# Mutations in an antibody Fv against a Brevundimonas DUF2007 domain-containing protein

An aspartate on one strand of the target, a DUF2007 domain-containing protein from Brevundimonas, met both chains of the starting antibody: the heavy chain paired with its charge, and the light chain hydrogen-bonded to it. All structures and binding effects described here were predicted by computation, not observed experimentally.

Target: MSYLVTYEAGEKDLATCVSDDRAALRLAALFEAQGLTGVIIQDGGTGEVFSPVAFRLRCGQGSQATRGVD

Starting Fv: VH: EVQLVQSGAEVKKPGASVKVSCKASGYDFTRFATHWVRQAPGQGLEWIGYILVSSGRITYRRKFQGRVTMTADTSTSTVYMELSSLRSEDTAVYYCARVPTFSGALGYWGQGTLVTVSS VL: DVQVTQSPSSLSASVGDRVTITCRSSQSSLQSNGVYFFSWYLHKPGKAPQLLIYEASNRASGVPDRFSGSGSGTDFTLTISSLQPEDFATYYCQQSSGLSLTFGQGTKVEIK

Predicted complex (target, then binder):
């Protein structure tokens, strides 16, 4: 499952393709830590777009059981 | 099924504004950028910009900055594009469109809205 | 700003001809996964544009196999292997950078 992590860079969006949801979250967090604006994650299969916060919630690892183990 | 249905044709005078609607169905439209593209008679396809409701991102091509406004009404799943200070060269068919993947390829299109600007 | 130059601006061809349309971009659309975000469209008067090719070489659903896309770097080609009467249309290439889009100027293909 591929994702596109995008941020605003002046007159264009810059984007990086990553292979899984954890990589997408890590890269989005890195971009936000650098002060980059407009960070979004786009699903490669559907085109659906998420904020990093919304993506983390949606990915909630599919269950509260997964969260409880952590 | 994904559908984009646009408002009907408009006739406007120079200096007026026009607001074109695009009603989305079959998907959560707040999770997809809705793009606007136009074609004036005898001209090519011209990208105007996009609105992405879920993140609040809106981008207009520089040419349209200051004259275009994109908004959305989540209760009706409808996106709007308003173009102000109309000129005769704004006569065009206006389309809303959406990608099926992340590649920027526009696979889903509205039927188009003819806007005619004439005195 | 990304510039996309399409050629030729128009051409006339006969049914059965092989037709080639090219686009050159001022910037690469190559992603880290090795994919180019580059697309081709068919547009007929009175109809919405129809996506033909996405990611430089992938045929969209329902598009006949006489349409093919190729290219790399900044140079891309749409080929129609055997032109049919229904292929009279204007063709556009398009590049994306994130969510921002740039169209080529278009190529009008006229059937003689």
């Amino acid at each position: 499952m591929s994702y596109l992590v995008t941020y605003e860079a002046g007159e264009k969006d810059l984007a990086t393709c990553v292979s899984d949801d954890r990589a997408a979250l890590r890269l989005a967090a890195l971009f936000e830590a650098q002060g980059l604006t407009g960070v979004i994650i786009q699903d490669g299969g559907t085109g659906e777009v998420f904020s990093p916060v919304a993506f983390r919630l949606r990915c909630g690892q599919g269950s509260q059981a997964t969260r409880g183990v952590d | 099924e994904v559908q984009l249905v646009q408002s009907g044709a408009e006739v406007k005078k120079p200096g007026a504004s026009v607001k074109v609607s695009c009603k989305a169905s079959g998907y959560d439209f707040t999770r997809f950028a809705t793009h606007w593209v136009r074609q004036a008679p005898g001209q090519g396809l011209e990208w105007i910009g996009y609105i992405l409701v879920s993140s609040g991102r809106i981008t207009y091509r520089r040419k349209f900055q200051g004259r275009v406004t994109m908004t959305a009404d989540t209760s009706t799943s409808t996106v709007y594009m308003e173009l102000s200070s109309l000129r005769s060269e704004d006569t065009a068919v206006y389309y809303c469109a959406r990608v099926p993947t992340f590649s920027g390829a526009l696979g889903y299109w509205g039927q188009g809205t003819l806007v005619t600007v004439s005195s | 700003d990304v510039q996309v130059t399409q050629s030729p601006s128009s051409l006339s061809a006969s049914v059965g001809d092989r037709v080639t349309i090219t686009c050159r971009s001022s910037q690469s659309s190559l992603q880290s996964n090795g994919v180019y975000f580059f697309s081709w469209y068919l547009h007929k008067p009175g109809k919405a544009p129809q996506l033909l090719i996405y990611e430089a070489s992938n045929r969209a659903s329902g598009v006949p196999d006489r349409f093919s896309g190729s290219g790399s770097g900044t140079d891309f080609t749409l080929t129609i292997s055997s032109l049919q009467p229904e292929d009279f249309a204007t063709y556009y290439c398009q590049q994306s950078s994130g969510l921002s889009l740039t169209f080529g100027q278009g190529t009008k293909v006229e059937i003689k």

Numbering is sequential along each chain. Binder residues are marked heavy or light, and unmarked residues are the target's. Besides that aspartate, D13, the site included E48 and V49 beside CDR-H1, and a patch around L4 and Q42 under CDR-H3. Each round mutated the best design so far, called the reference.

## Round 1: heavy T101N + heavy F102Y

Once heavy T101N + F102Y was introduced, the predicted interaction strengthened, and both mutations were kept. In CDR-H3, heavy Y102 preserved the ring packing against S2–L4, C17 and Q42–G44 and added a backbone hydrogen bond with G44. Heavy N101, like the threonine, only grazed the target. Neither mutation could be credited separately.

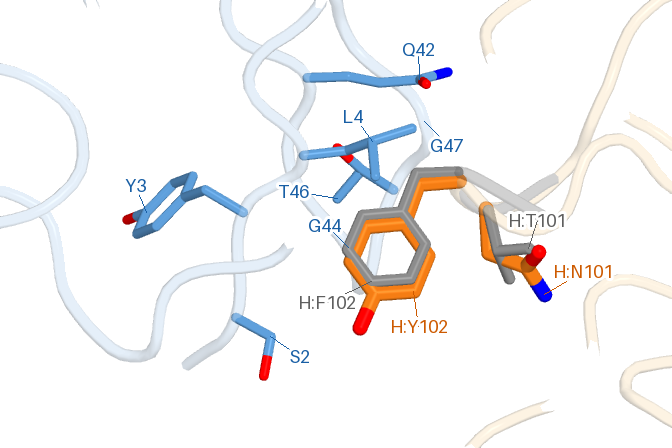
Heavy F102Y + T101N near target L4, Q42 and G44, with old side chains gray, new ones orange and target residues blue. These views use one predicted model apiece and draw its polar contacts as dashes; a bond that most other predictions lack is treated as absent in the text.

## Round 2: heavy R31S + light S32Y + light N33Y

These mutations within the binding region strongly disfavored predicted binding. Heavy R31 had formed a salt bridge with E48, while light S32 and N33 contacted C17. Tyrosines may have crowded CDR-L1, but no reliable pose emerged to confirm this.

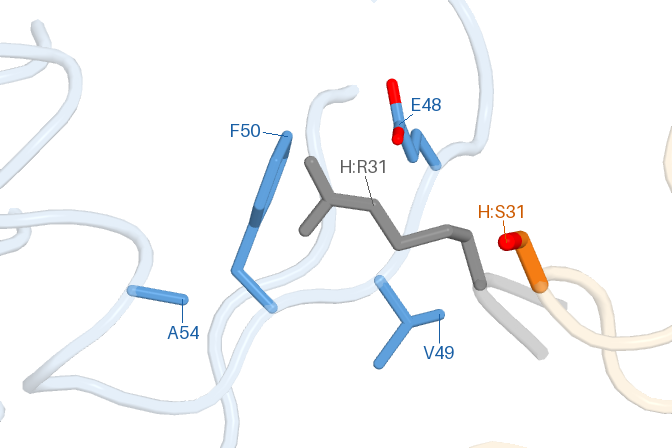
Heavy R31S beside target E48, V49 and F50.

## Round 3: heavy P100F + heavy Y102H

The change seemed to help predicted binding and entered the reference. The smaller heavy H102 lost C17 but kept the remaining packing and hydrogen-bonded to S2; heavy F100 stayed peripheral. Elsewhere, heavy Y50 gained a hydrogen bond to D13, and heavy R57 exchanged its E8 salt bridge for hydrogen bonds to T6.

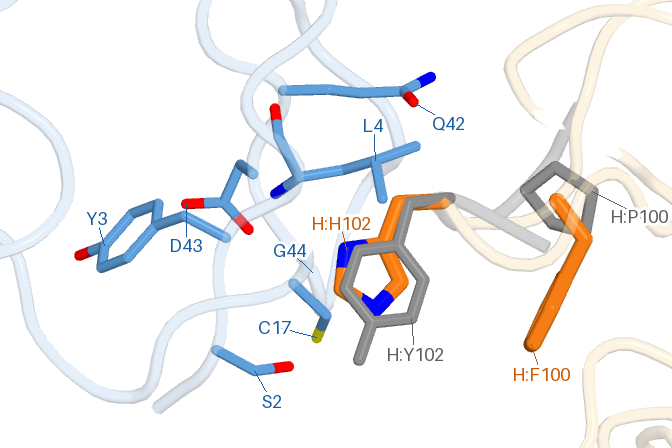
Heavy Y102H + P100F near target S2, L4 and C17.

## Round 4: heavy F32I + heavy Y50G

Carrying this pair, the Fv was predicted to bind far more weakly than the reference. Heavy F32 had rested against G47 and E48, and heavy Y50 had bonded to D13. Removing both rings plausibly left CDR-H1 and CDR-H2 less supported, although the variant could not be placed reliably.

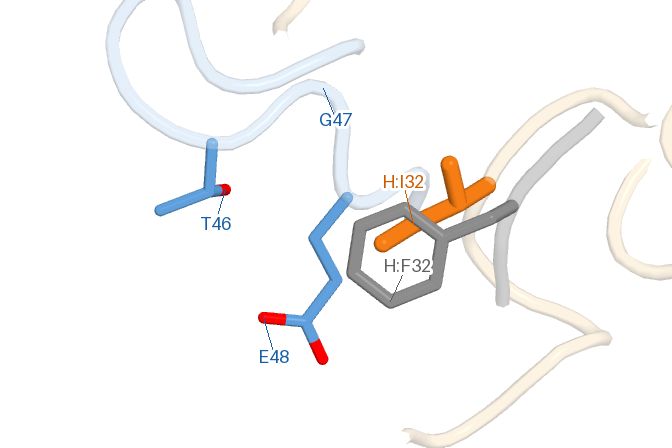
Heavy F32I, overlaid on the earlier pose, beside target T46, G47 and E48.

## Round 5: heavy R31Y + heavy R98K

Predicted affinity fell far below that of the reference. Tyrosine could not reproduce the charge pairing of heavy R31 with E48, while heavy R98 had only brushed T46. Without a dependable pose, the cause remained unresolved.

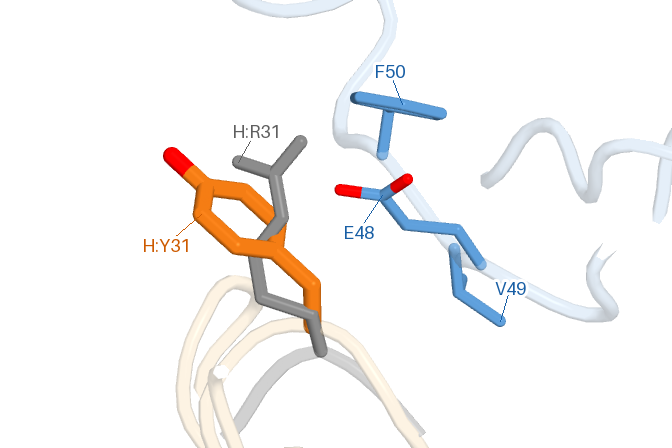
Heavy R31Y beside target E48, V49 and F50.

## Round 6: heavy R31S + light Q31S

Once these serines were introduced, the modelled interaction weakened greatly. Heavy S31 kept the backbone bond with V49, replaced the E48 salt bridge with a hydrogen bond and lost F50. Light S31 largely gave up the glutamine's packing against C17, and heavy R57 lost its bonds to T6. These losses could not be weighed separately.

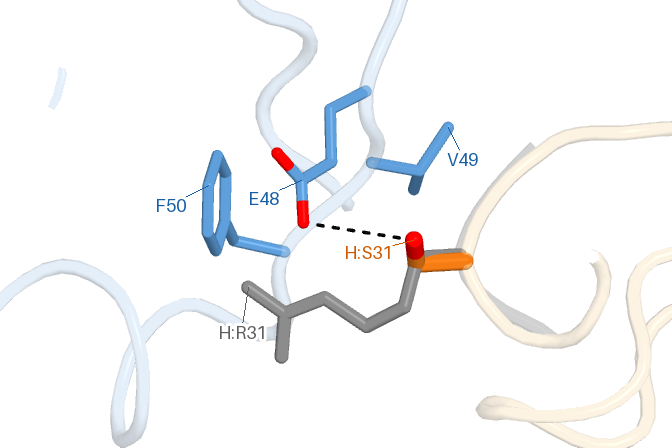
Heavy R31S with target E48, V49 and F50.

## Round 7: light N33V + light L99Y

This pair within the light-chain loops strongly disfavored computed binding. Light V33 settled against C17. Light Y99 reached T6 and Q42 but lost the backbone hydrogen bond that leucine had made to D13, suggesting that the bulky ring disturbed the seating of CDR-L3.

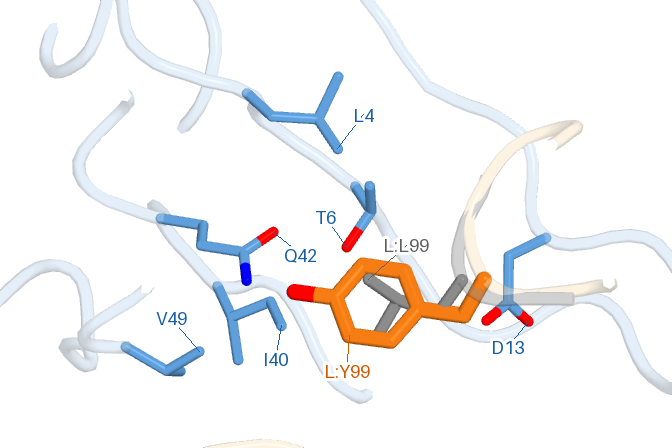
Light L99Y among target T6, D13 and Q42.

## Round 8: heavy F100I + heavy H102Y

The change appeared to help predicted binding and was carried forward. Heavy Y102 gave up the histidine's bond to S2 and recovered C17, while heavy I100 still only skimmed G45 and T46. Broader ring coverage may have contributed, as may new packing of heavy Y50 against D13.

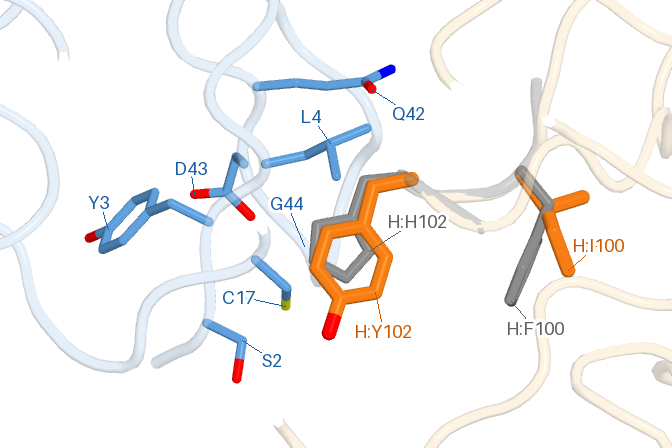
Heavy H102Y + F100I near target S2, C17 and Q42.

## Round 9: heavy Y50H + heavy R57Y

With these CDR-H2 mutations, the Fv was expected to be a far weaker binder than the reference. Heavy H50 scarcely reached D13. Heavy Y57 hydrogen-bonded to it but lacked the arginine's salt bridge and bonds to T6 and G38. A neutral ring probably suited this acidic patch poorly.

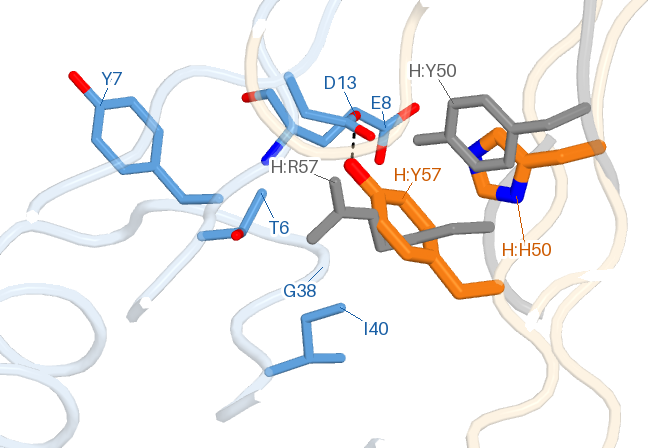
Heavy R57Y + Y50H near target E8, D13 and G38.

## Round 10: heavy Y50F + heavy R98H

Computed affinity diminished relative to the reference. Lacking the hydroxyl, heavy F50 could not hydrogen-bond to D13, and nothing replaced that bond. Heavy H98 lost only a marginal contact with T46, though it might also have altered the base of CDR-H3.

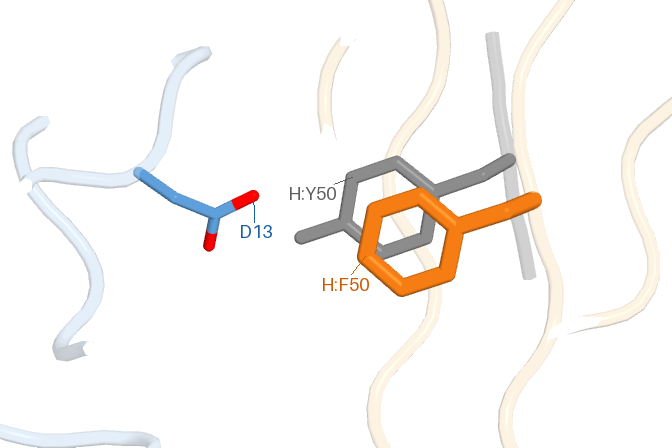
Heavy Y50F beside target D13.

## Round 11: heavy R57Y + light S32T

Once this pair was introduced, the predicted interaction weakened sharply. Light T32 preserved the bond to the C17 backbone, whereas heavy Y57 retained only packing against G38 and I40. Loss of the arginine's D13 salt bridge and hydrogen bonds was thus the likelier cause.

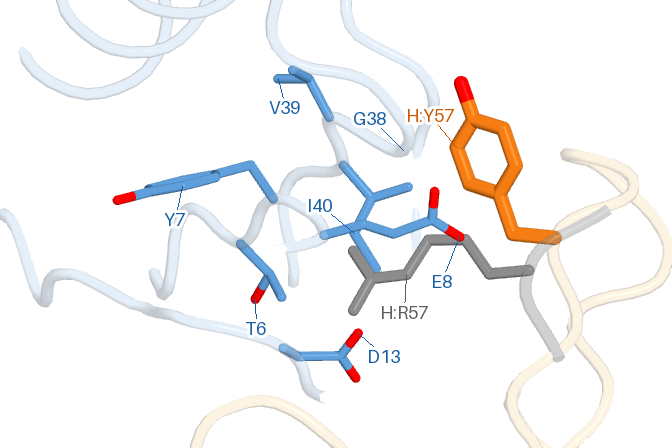
Heavy R57Y among target D13, G38 and I40.

## Round 12: heavy I58L + heavy N101R + light S100I

These mutations disfavored modelled binding. Heavy L58 lost a faint contact with E8, and heavy R101 loosened the asparagine's packing against G45. Light I100 traded a hydrogen bond to the E11 backbone for packing against K12 and D13, perhaps a poor setting for a nonpolar side chain.

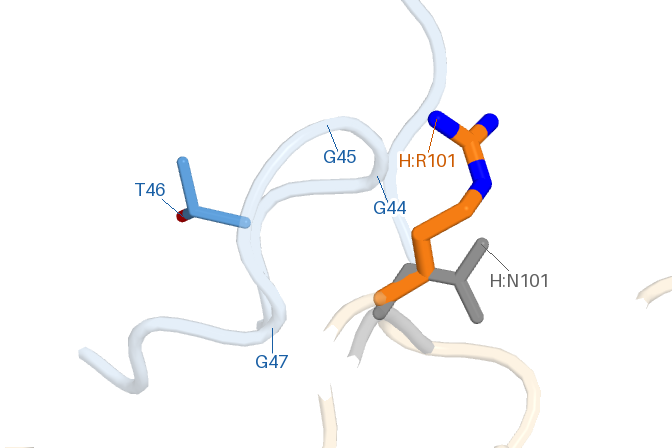
Heavy N101R beside target G44, G45, T46 and G47.

## Round 13: heavy Y102K + light L99F

The change seemed to hurt predicted binding severely. Heavy K102 bonded to S2 and G44 but abandoned Y3, L4, Q42 and D43, consistent with that surface preferring a flat ring. Light F99, like the earlier tyrosine, reached T6 and Q42 while losing the backbone bond to D13. Either loss could have been responsible.

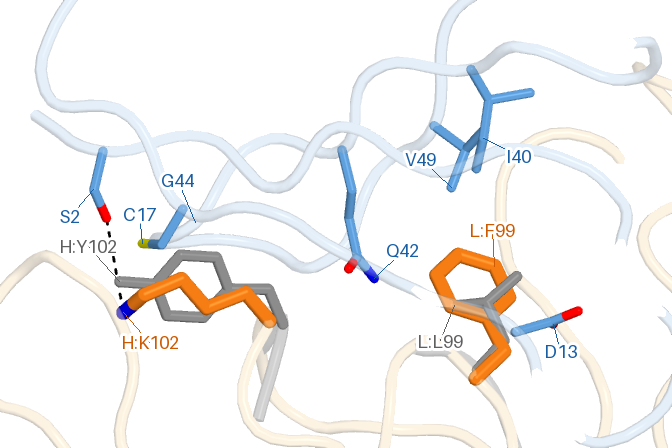
Heavy Y102K + light L99F with target S2, D13, Q42 and G44.

## Round 14: light Y36I + light S100R

Carrying this pair, the Fv was predicted to bind about as well as the reference, which was left unchanged. Light position 36 had no persistent target contact before or after. Light R100 kept the E11 backbone bond and added a D13 salt bridge. That gain was possibly offset as heavy Y50 released D13 and light S32 lost its bond to C17.

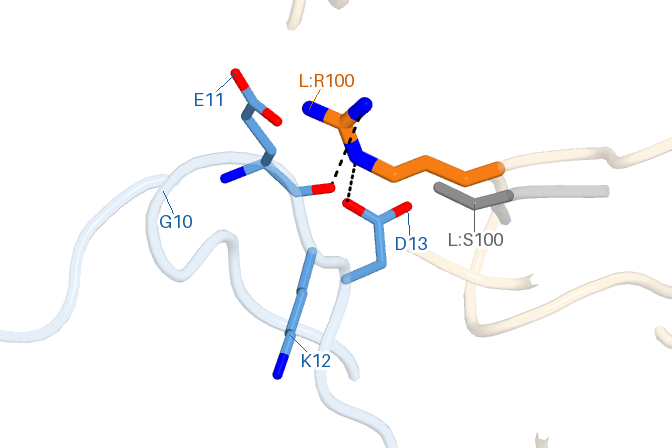
Light S100R beside target E11, K12 and D13.

## Round 15: heavy R31S + light G34I + light S100R

Predicted affinity improved over the reference, and all three mutations were adopted. Light R100 again paired with D13 as heavy Y50 released it. Light I34 packed against L14, where glycine had made no lasting contact, and the backbones of neighboring light N33 and V35 bonded to T16 and A15, respectively. Comparison with round 14 suggested that this closer CDR-L1 fit mattered, without isolating it.

Heavy S31 lost the E48 salt bridge but hydrogen-bonded to E48 and V49. Its tolerance here hinted that the light-chain mutations had contributed to the losses in rounds 2 and 6.

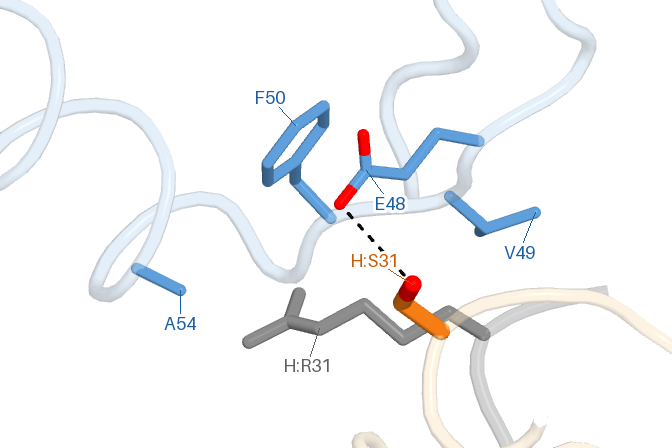
Heavy R31S near target E48, V49 and F50.

## Round 16: heavy S54N + light N33H + light S97T

With these mutations introduced, the computed interaction persisted essentially unaltered, and the reference stood. Heavy N54 lost a marginal contact with V49. Light H33 kept the bond to T16, presumably because it came from the binder's backbone, and light T97 exchanged a hydrogen bond to D13 for packing.

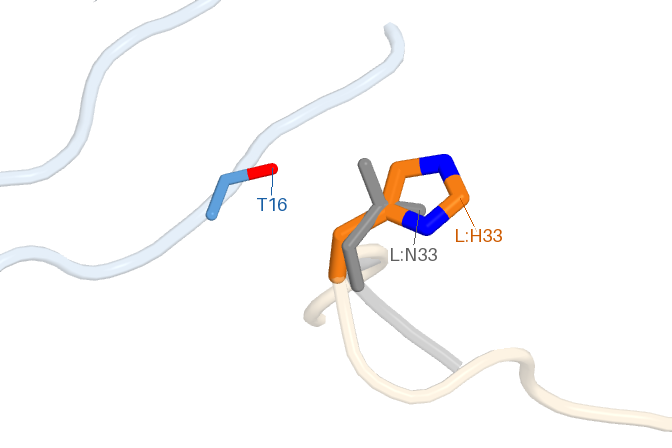
Light N33H beside target T16.

## Round 17: heavy R57T + light I34W

This pair within the binding region strongly disfavored predicted binding. Threonine could not replace the salt bridges of heavy R57 with E8 and D13, and light W34 may have been too large beside L14. Both explanations remained tentative because the pose was uncertain.

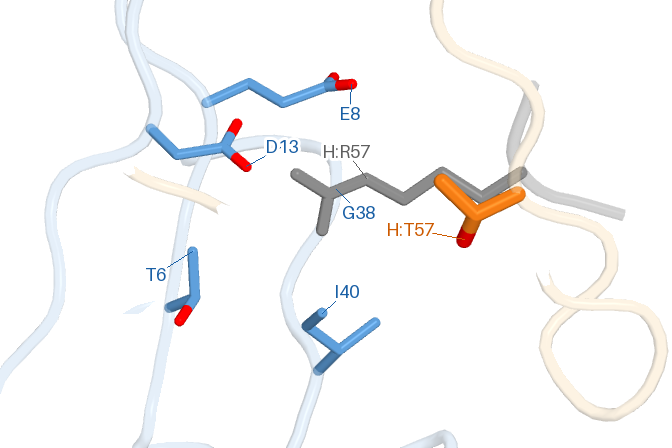
Heavy R57T, overlaid on the earlier pose, near target E8, D13 and G38.

## Combined mutations: heavy R31S + P100I + T101N + F102Y, light G34I + S100R

The round 15 design was the best overall, with a confidently modelled interface and far stronger predicted binding than the start.

Final Fv: VH: EVQLVQSGAEVKKPGASVKVSCKASGYDFTSFATHWVRQAPGQGLEWIGYILVSSGRITYRRKFQGRVTMTADTSTSTVYMELSSLRSEDTAVYYCARVINYSGALGYWGQGTLVTVSS VL: DVQVTQSPSSLSASVGDRVTITCRSSQSSLQSNIVYFFSWYLHKPGKAPQLLIYEASNRASGVPDRFSGSGSGTDFTLTISSLQPEDFATYYCQQSSGLRLTFGQGTKVEIK

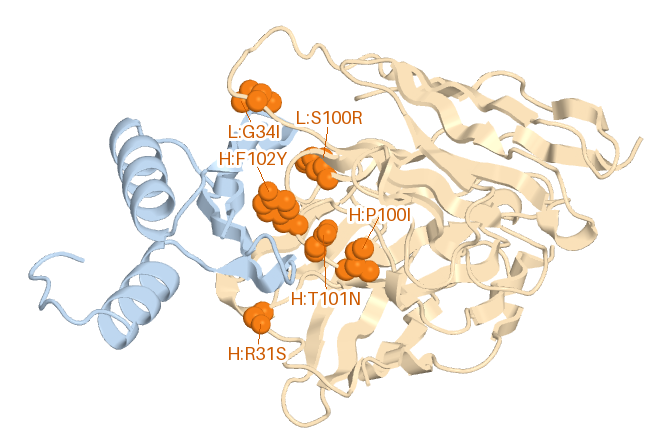
The final complex, with the target pale blue, the binder pale orange and side chains differing from the start as orange spheres.

## What the target asked of a binder

The predictions favored positive charge facing the target's acidic residues: heavy R57 at E8 and D13, light R100 at D13, and the unvaried heavy R62 at E11. They also favored a ring at heavy 102 over L4 and Q42, with tyrosine and histidine each appearing in improved designs. The best design placed a branched hydrophobic residue at light 34 against L14, kept heavy F32 against T46–E48, and made backbone hydrogen bonds from the light-chain loops to the D13–T16 strand and from heavy 31 to V49, where serine sufficed.

The predictions disfavored variants that replaced heavy R57 or heavy Y50, put lysine at heavy 102, or placed aromatics at light 99. Because mutations always came in groups, these preferences remained inferences, best supported where the same loss recurred with different partners.